A minibinder against a glycerophosphodiester phosphodiesterase family protein

The starting design was a 73-residue minibinder that laid its third strand alongside a strand of the target, an Actinomycetes protein of the glycerophosphodiester phosphodiesterase family. All structures and binding outcomes here came from computation, and none was tested in the laboratory.

Target sequence: MTTRTDAGPHHPYLDPPGGFVALAHRGFSLDGLENSLTAFGAAVELGFRYVETDAHATADGVAVALHDATLDRTTDGSGAIAALPWRRVRGARIGGVEPVPALEDVLGTWPDLRVNVDVKAAAAVVPVATAIERTRAHDRVCVTSFSVLRRRATLARLSRHERRGRGRAP

Starting binder: MELTEEKVREIGKRLAGEPFPFRIEVSPNNLIIDFFKGDNSISFILPNPKEISDVLEPILEFVRHILRKLKKR

Here is the predicted structure of the unmutated complex.
Amino acid sequence: MTTRTDAGPHHPYLDPPGGFVALAHRGFSLDGLENSLTAFGAAVELGFRYVETDAHATADGVAVALHDATLDRTTDGSGAIAALPWRRVRGARIGGVEPVPALEDVLGTWPDLRVNVDVKAAAAVVPVATAIERTRAHDRVCVTSFSVLRRRATLARLSRHERRGRGRAP
Amino acid sequence: MELTEEKVREIGKRLAGEPFPFRIEVSPNNLIIDFFKGDNSISFILPNPKEISDVLEPILEFVRHILRKLKKR
């Protein structure tokens, strides 16, 4: 994967002020608006400098922020993102209210926000790289799976047992 | 110096009074503390786990800040 950016020990992404990273997974929303500009904006307003998002690509090559390969769970639309043109995907509403954002708009709206981009499909690799280049976000974006970052941590629980292989997907 | 099971247990005891569910994940290279609210997941990732004593109060103040903001909604 020649376009992936791995978070290494010297990457600016992992040198946070204060000795820790505070990261909002898919932004922050009590209204079910994951991966929306509203959710990312709420995370920024709460003081997060880091978010995670997920990227797919439309049939015509636009990187979009959405976790699932289809529109059905989180939006009022339906169908596989990879089979739909951007014009159709942009018309779908997260929670019935928020547009599905282009990744370029997420990166462009908050030029200081540090973003972990989980590339969910091979077809999204080039569109994600294009969005990063167009926003000049190379130094603040990490293109790696959030699941991979977490798998490097050994699970230790003080109050409950967690079995290996519970159904969390990358 | 190194993060031990007993130290992790002490951290968990200090977190147990918070109204949000939490999870602590430990590896040789980092410590992750997750907090959950509804469908949201927020993570505090510490790339140097031995510094947890220096950052735990700032982390808790950040969580309290979030709670205060949510009460105003």

Binder S41, S43 and I45 made backbone hydrogen bonds with target H25, L23 and V21. Binder I42, F44, L46 and the second helix covered a hydrophobic surface that included target F20, A22, F28 and F48. To one side, binder E25 and D34 formed salt bridges with target R150.

1. The first mutant combined I24Y and I45G. In the first strand, I24 had grazed target A156 and R157, while I45 had both hydrogen-bonded to and packed against target V21. The prediction for this pair against the target was unfavorable. G45 kept the backbone bond but lost the packing, Y24 found no stable contact, and the binder shifted, breaking the salt bridges to target R150. Glycine's flexibility may have weakened the strand, though Y24 could share the blame.

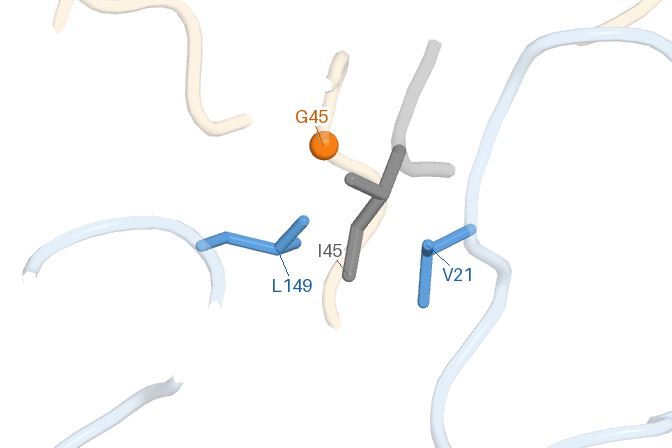
Close-up of I45G with target V21 and L149, showing the old side chain in gray, the new in orange and target residues in blue. Here and below, any dashes link polar atoms that lie close in one sampled model; only those that persist from model to model count as bonds in the text.

2. Next came L15V in the first helix, with E18G and G38E in loops, all at positions without steady target contact. Predicted engagement of the target waned sharply. The pose moved and E38 just brushed target L30. The contacts did not explain so large a loss.

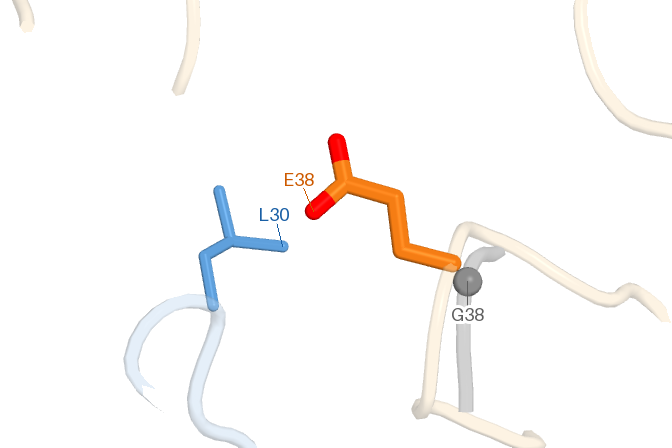
Close-up of G38E with target L30.

3. I24V was paired with F44L. I24 had lightly touched target A156 and R157, and F44, in the third strand, had rested on target F20 and A22. This mutant was predicted to perform far worse than the running best. It could not be placed on the target with confidence, so its contacts were unknown. Removing an aromatic ring from the hydrophobic patch was a plausible cause, but was not tested alone.

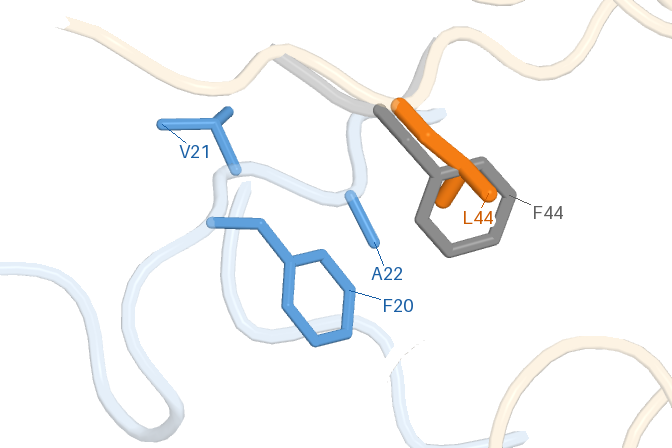
Close-up of F44L with target F20, V21 and A22.

4. This mutant carried I24L, D34I and F62I. I24 had sat at the margin, D34 in the second strand had paired with target R150, and F62 in the second helix had lain against target A22, L46, G47 and F48. Together, the substitutions strongly disfavored predicted binding. I62 ended up on target Y13, L14 and F20, I34 only grazed target H25, L24 made no lasting contact, and the salt bridges to R150 vanished. The ring at position 62 may have been holding the helix in place.

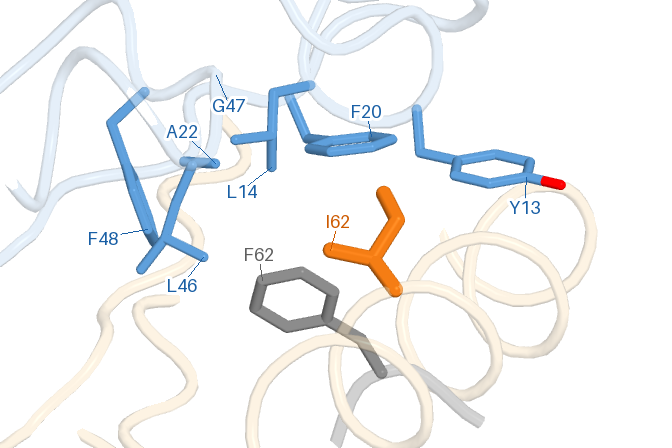
Close-up of F62I with target Y13, L14, F20, A22, L46, G47 and F48.

5. R9K, R23K and S27R followed. R9 in the first helix had no steady partner; in the first strand, R23 had sat near the like charges of target R150 and R157, and S27 had skimmed target A153. Predicted binding was essentially unchanged, and the substitutions were not kept. None of the new residues held a contact, and binder E25 and D34 lost their salt bridges. Either those bridges mattered little, or relief of repulsion offset their loss.

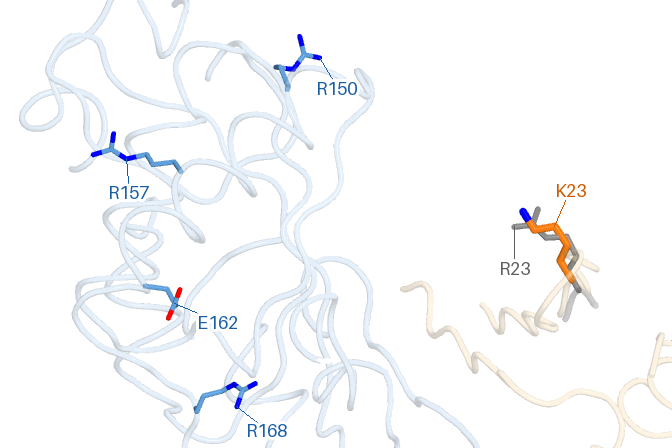
Close-up of R23K with target R150, R157, E162 and R168.

6. R9Y, V26I and S41A came together. R9 had been clear of the target, V26 in the first strand had brushed target A153 through A156, and S41 had shared a backbone bond with target H25. The computed effect was unfavorable. A41 kept that bond and packed against H25, while Y9 and I26 made no stable contact. Despite gains elsewhere, binder I42 left target F28 and binder E25 lost target R150, so the shifted pose may have fitted less well.

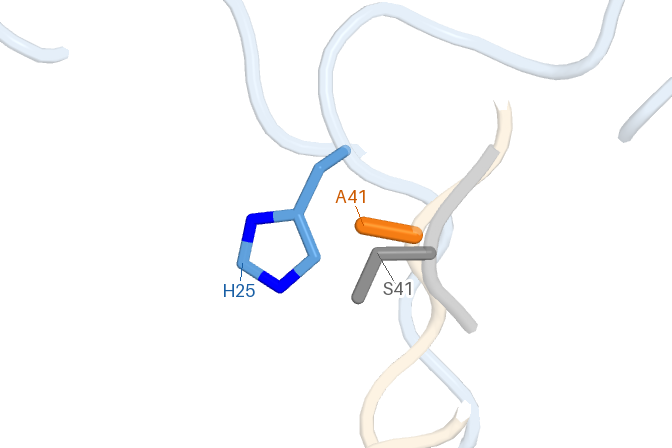
Close-up of S41A with target H25.

7. S41K and I42M changed neighbors in the third strand. S41 had bonded to the backbone of target H25, and I42 had packed against target A24, F28 and F48. Predicted engagement intensified, and this mutant became the running best. K41 kept the backbone bond and lay against H25, despite the nearby positive charge of target R150, while M42 retained F28 and F48. Binder K37 now reached target F28, and binder K69 hydrogen-bonded to the backbone of target E45. These long, flexible replacements may have let the binder settle better, though neither could be credited alone.

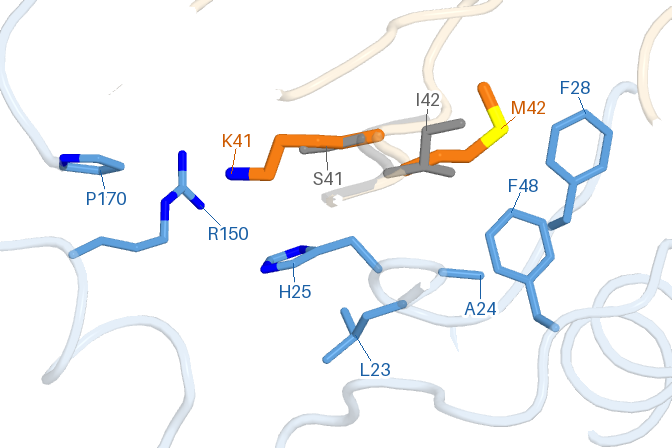
Close-up of I42M and S41K with target L23, A24, H25, F28, F48, R150 and P170.

8. On that new background came D34P, M42F and F62Y. D34 no longer had a steady partner, M42 had touched target F28 and F48, and F62 had covered target A22, G47 and F48. The modelled performance was far worse than the running best. F42 added target A24, but Y62 lay on target F20 and A22, away from G47 and F48. The added hydroxyl may have suited that nonpolar site poorly, and P34, still without contact, could have disrupted the second strand.

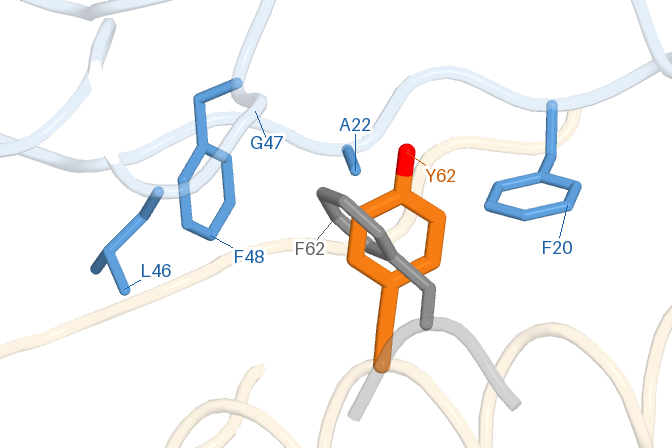
Close-up of F62Y with target F20, A22, L46, G47 and F48.

9. V26I returned, now with S43D. V26 had no stable contact by this point, and S43 had paired with the backbone of target L23. The substitutions disfavored binding in the prediction. I26 stayed clear, while D43 kept the backbone bond and packed against L23 in a shifted pose. The contacts offered no clear cause, although aspartate is generally a poor strand former.

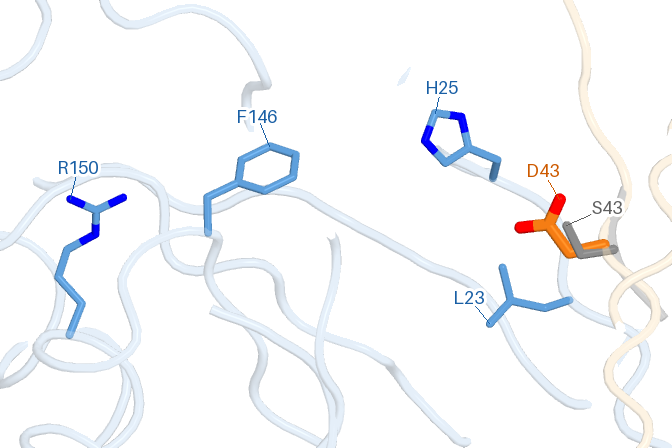
Close-up of S43D with target L23, H25, F146 and R150.

10. The next mutant bore R23P, K41R and L70G. R23 had no lasting contact, K41 had lain against target H25, and L70 in the second helix had covered target F28 and L46. It showed poorer predicted binding. R41 preserved the H25 contacts and P23 made none, but G70 only grazed target L30 and L46, and binder K69 lost its bond to target E45. Lost hydrophobic cover was a likely cause, as was a proline within a strand.

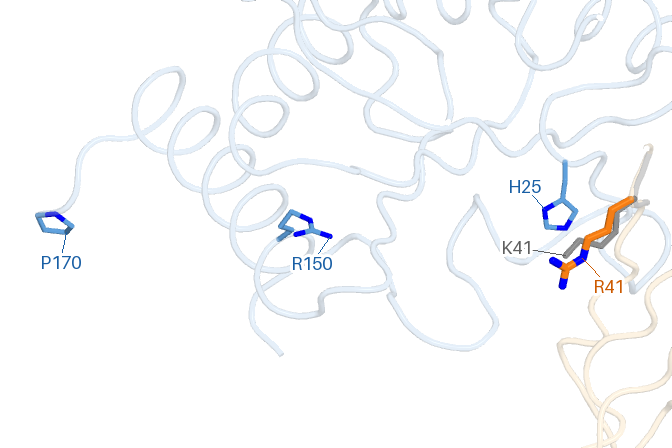
Close-up of K41R with target H25, R150 and P170.

11. D34S, P47F and H65F were then combined. D34 had no steady contact, the loop residue P47 had skimmed target P16 and G19, and H65 in the second helix had brushed target L46. The prediction was strongly unfavorable. S34 stayed clear, F47 only grazed target G19 and V21, and F65 did the same at target L46. Binder K37 and K69 lost their contacts, suggesting that the new rings displaced the binder without finding pockets.

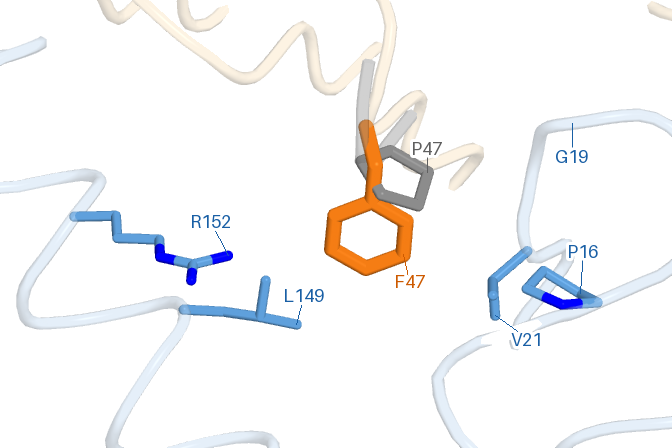
Close-up of P47F with target P16, G19, V21, L149 and R152.

12. F62L and L70M both altered the second helix, where F62 had rested on target A22, G47 and F48, and L70 on target F28 and L46. Modelled engagement fell steeply. L62 moved to target Y13, L14 and F20, just as isoleucine had, and M70 lay on target F28 and L30. Every replacement of F62 had left G47 and F48, which pointed to phenylalanine as an anchor, although other substitutions always came along.

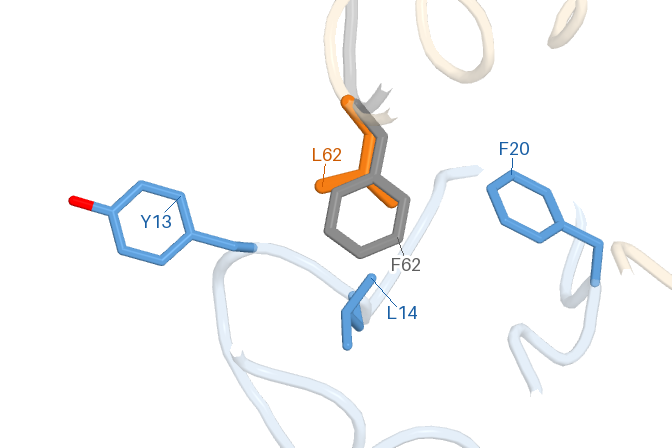
Close-up of F62L with target Y13, L14 and F20, the old binder laid onto the new pose.

13. N30S, K37Y and V55N came next. In the second strand, N30 had grazed target L149 and K37 had packed against target F28; in the second helix, V55 had touched target F20. The mutant was predicted to outperform the running best and replaced it. Y37 lay against target L30, N55 stayed on F20, S30 had no steady partner, and binder S43 gained a hydrogen bond to target H25. A ring against leucine was an appealing explanation, but the credit belonged to the set.

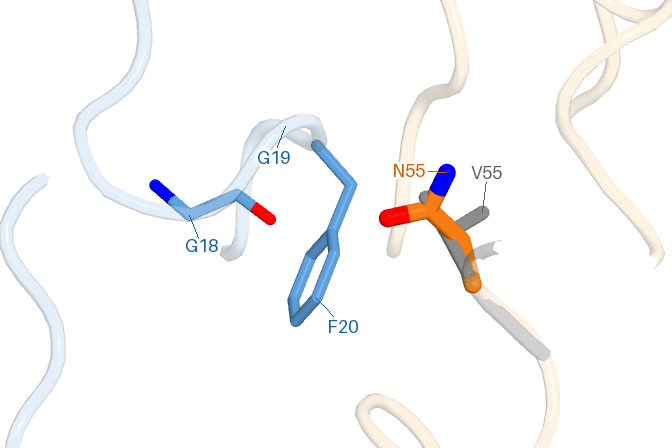
Close-up of V55N with target G18, G19 and F20.

14. G12A, G38E and S43E were applied to that design. G12 in the first helix and G38 in its loop had no stable contacts, while S43 had hydrogen-bonded to target L23 and H25. Their predicted influence on binding was neutral, and they were set aside. A12 stayed clear and E38 packed against target L30. E43 kept the backbone bond and packed against L23 but lost H25, so gains and losses may have balanced.

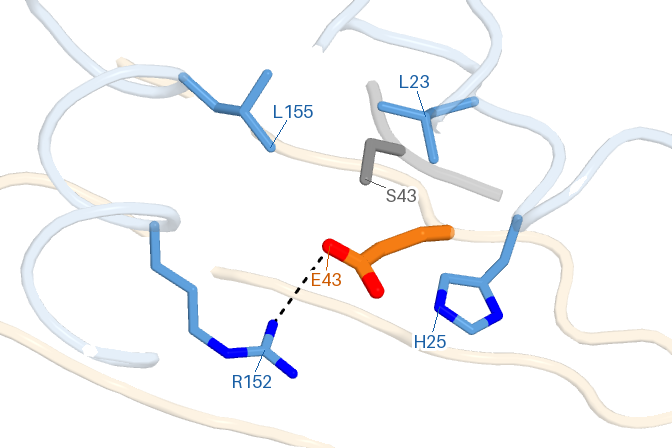
Close-up of S43E with target L23, H25, R152 and L155.

15. Another mutant joined M42L, E51D and N55M. M42 had covered target F28 and F48, the loop residue E51 had brushed target G19, and N55 had touched target F20. Computed binding was about the same, and the running best stood. L42 held F28 and F48 and added target A24, D51 lost contact, and M55 moved to G19. Leucine apparently served the hydrophobic site much as methionine had.

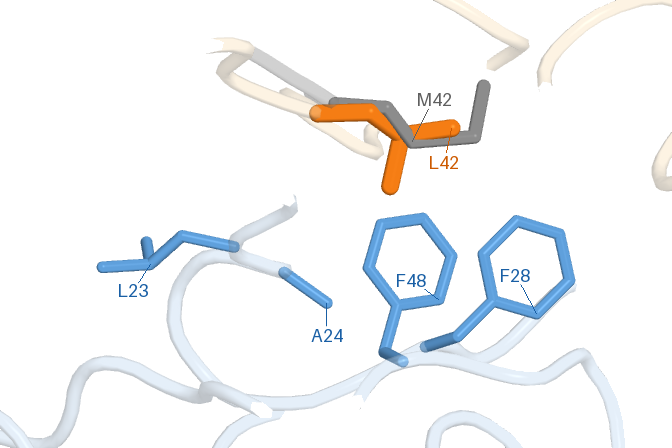
Close-up of M42L with target L23, A24, F28 and F48.

16. G38E and S43E were also tried without G12A, again replacing a glycine with no steady contact and a serine bonded to target L23 and H25. The pair had no appreciable predicted effect and was not kept. E38 packed against target L30, and E43 exchanged the H25 bond for packing on L23 and a salt bridge with target R150. That bridge may have added little because exposed charges already interact well with water.

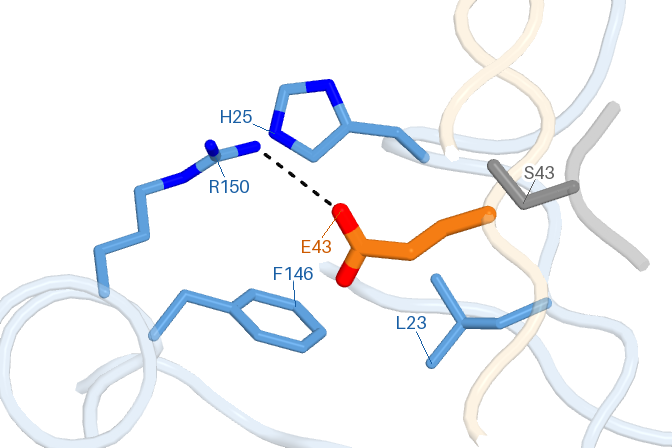
Close-up of S43E with target L23, H25, F146 and R150.

The best design overall was mutant 13, which carried N30S, K37Y, S41K, I42M and V55N. It had a confidently modelled interface and better predicted binding than the start.

Final binder: MELTEEKVREIGKRLAGEPFPFRIEVSPNSLIIDFFYGDNKMSFILPNPKEISDNLEPILEFVRHILRKLKKR

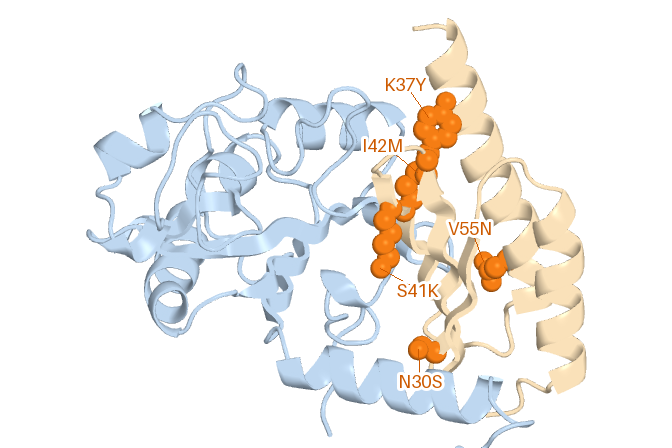
The whole final complex, with the target pale blue, the binder pale orange and side chains that differ from the start as orange spheres.

For this target, the predictions favored a binder strand pairing through positions 41, 43 and 45 with target H25, L23 and V21, backed by hydrophobic packing. That meant phenylalanine at 44 over target F20 and A22, phenylalanine at 62 over target A22, G47 and F48, and methionine or leucine at 42 against target F28 and F48. Binder L46 and I59 on target F20, I66 on target F48, and L70 on target F28 completed the patch. At its rim, the best combination had tyrosine at 37, lysine at 41, serine at 43 and asparagine at 55, while salt bridges to target R150 appeared dispensable. With the caution that substitutions always came in groups, the predictions argued against replacing F44 or F62, glycine at 45 or 70, proline in the strands, and aromatic rings at 47 and 65.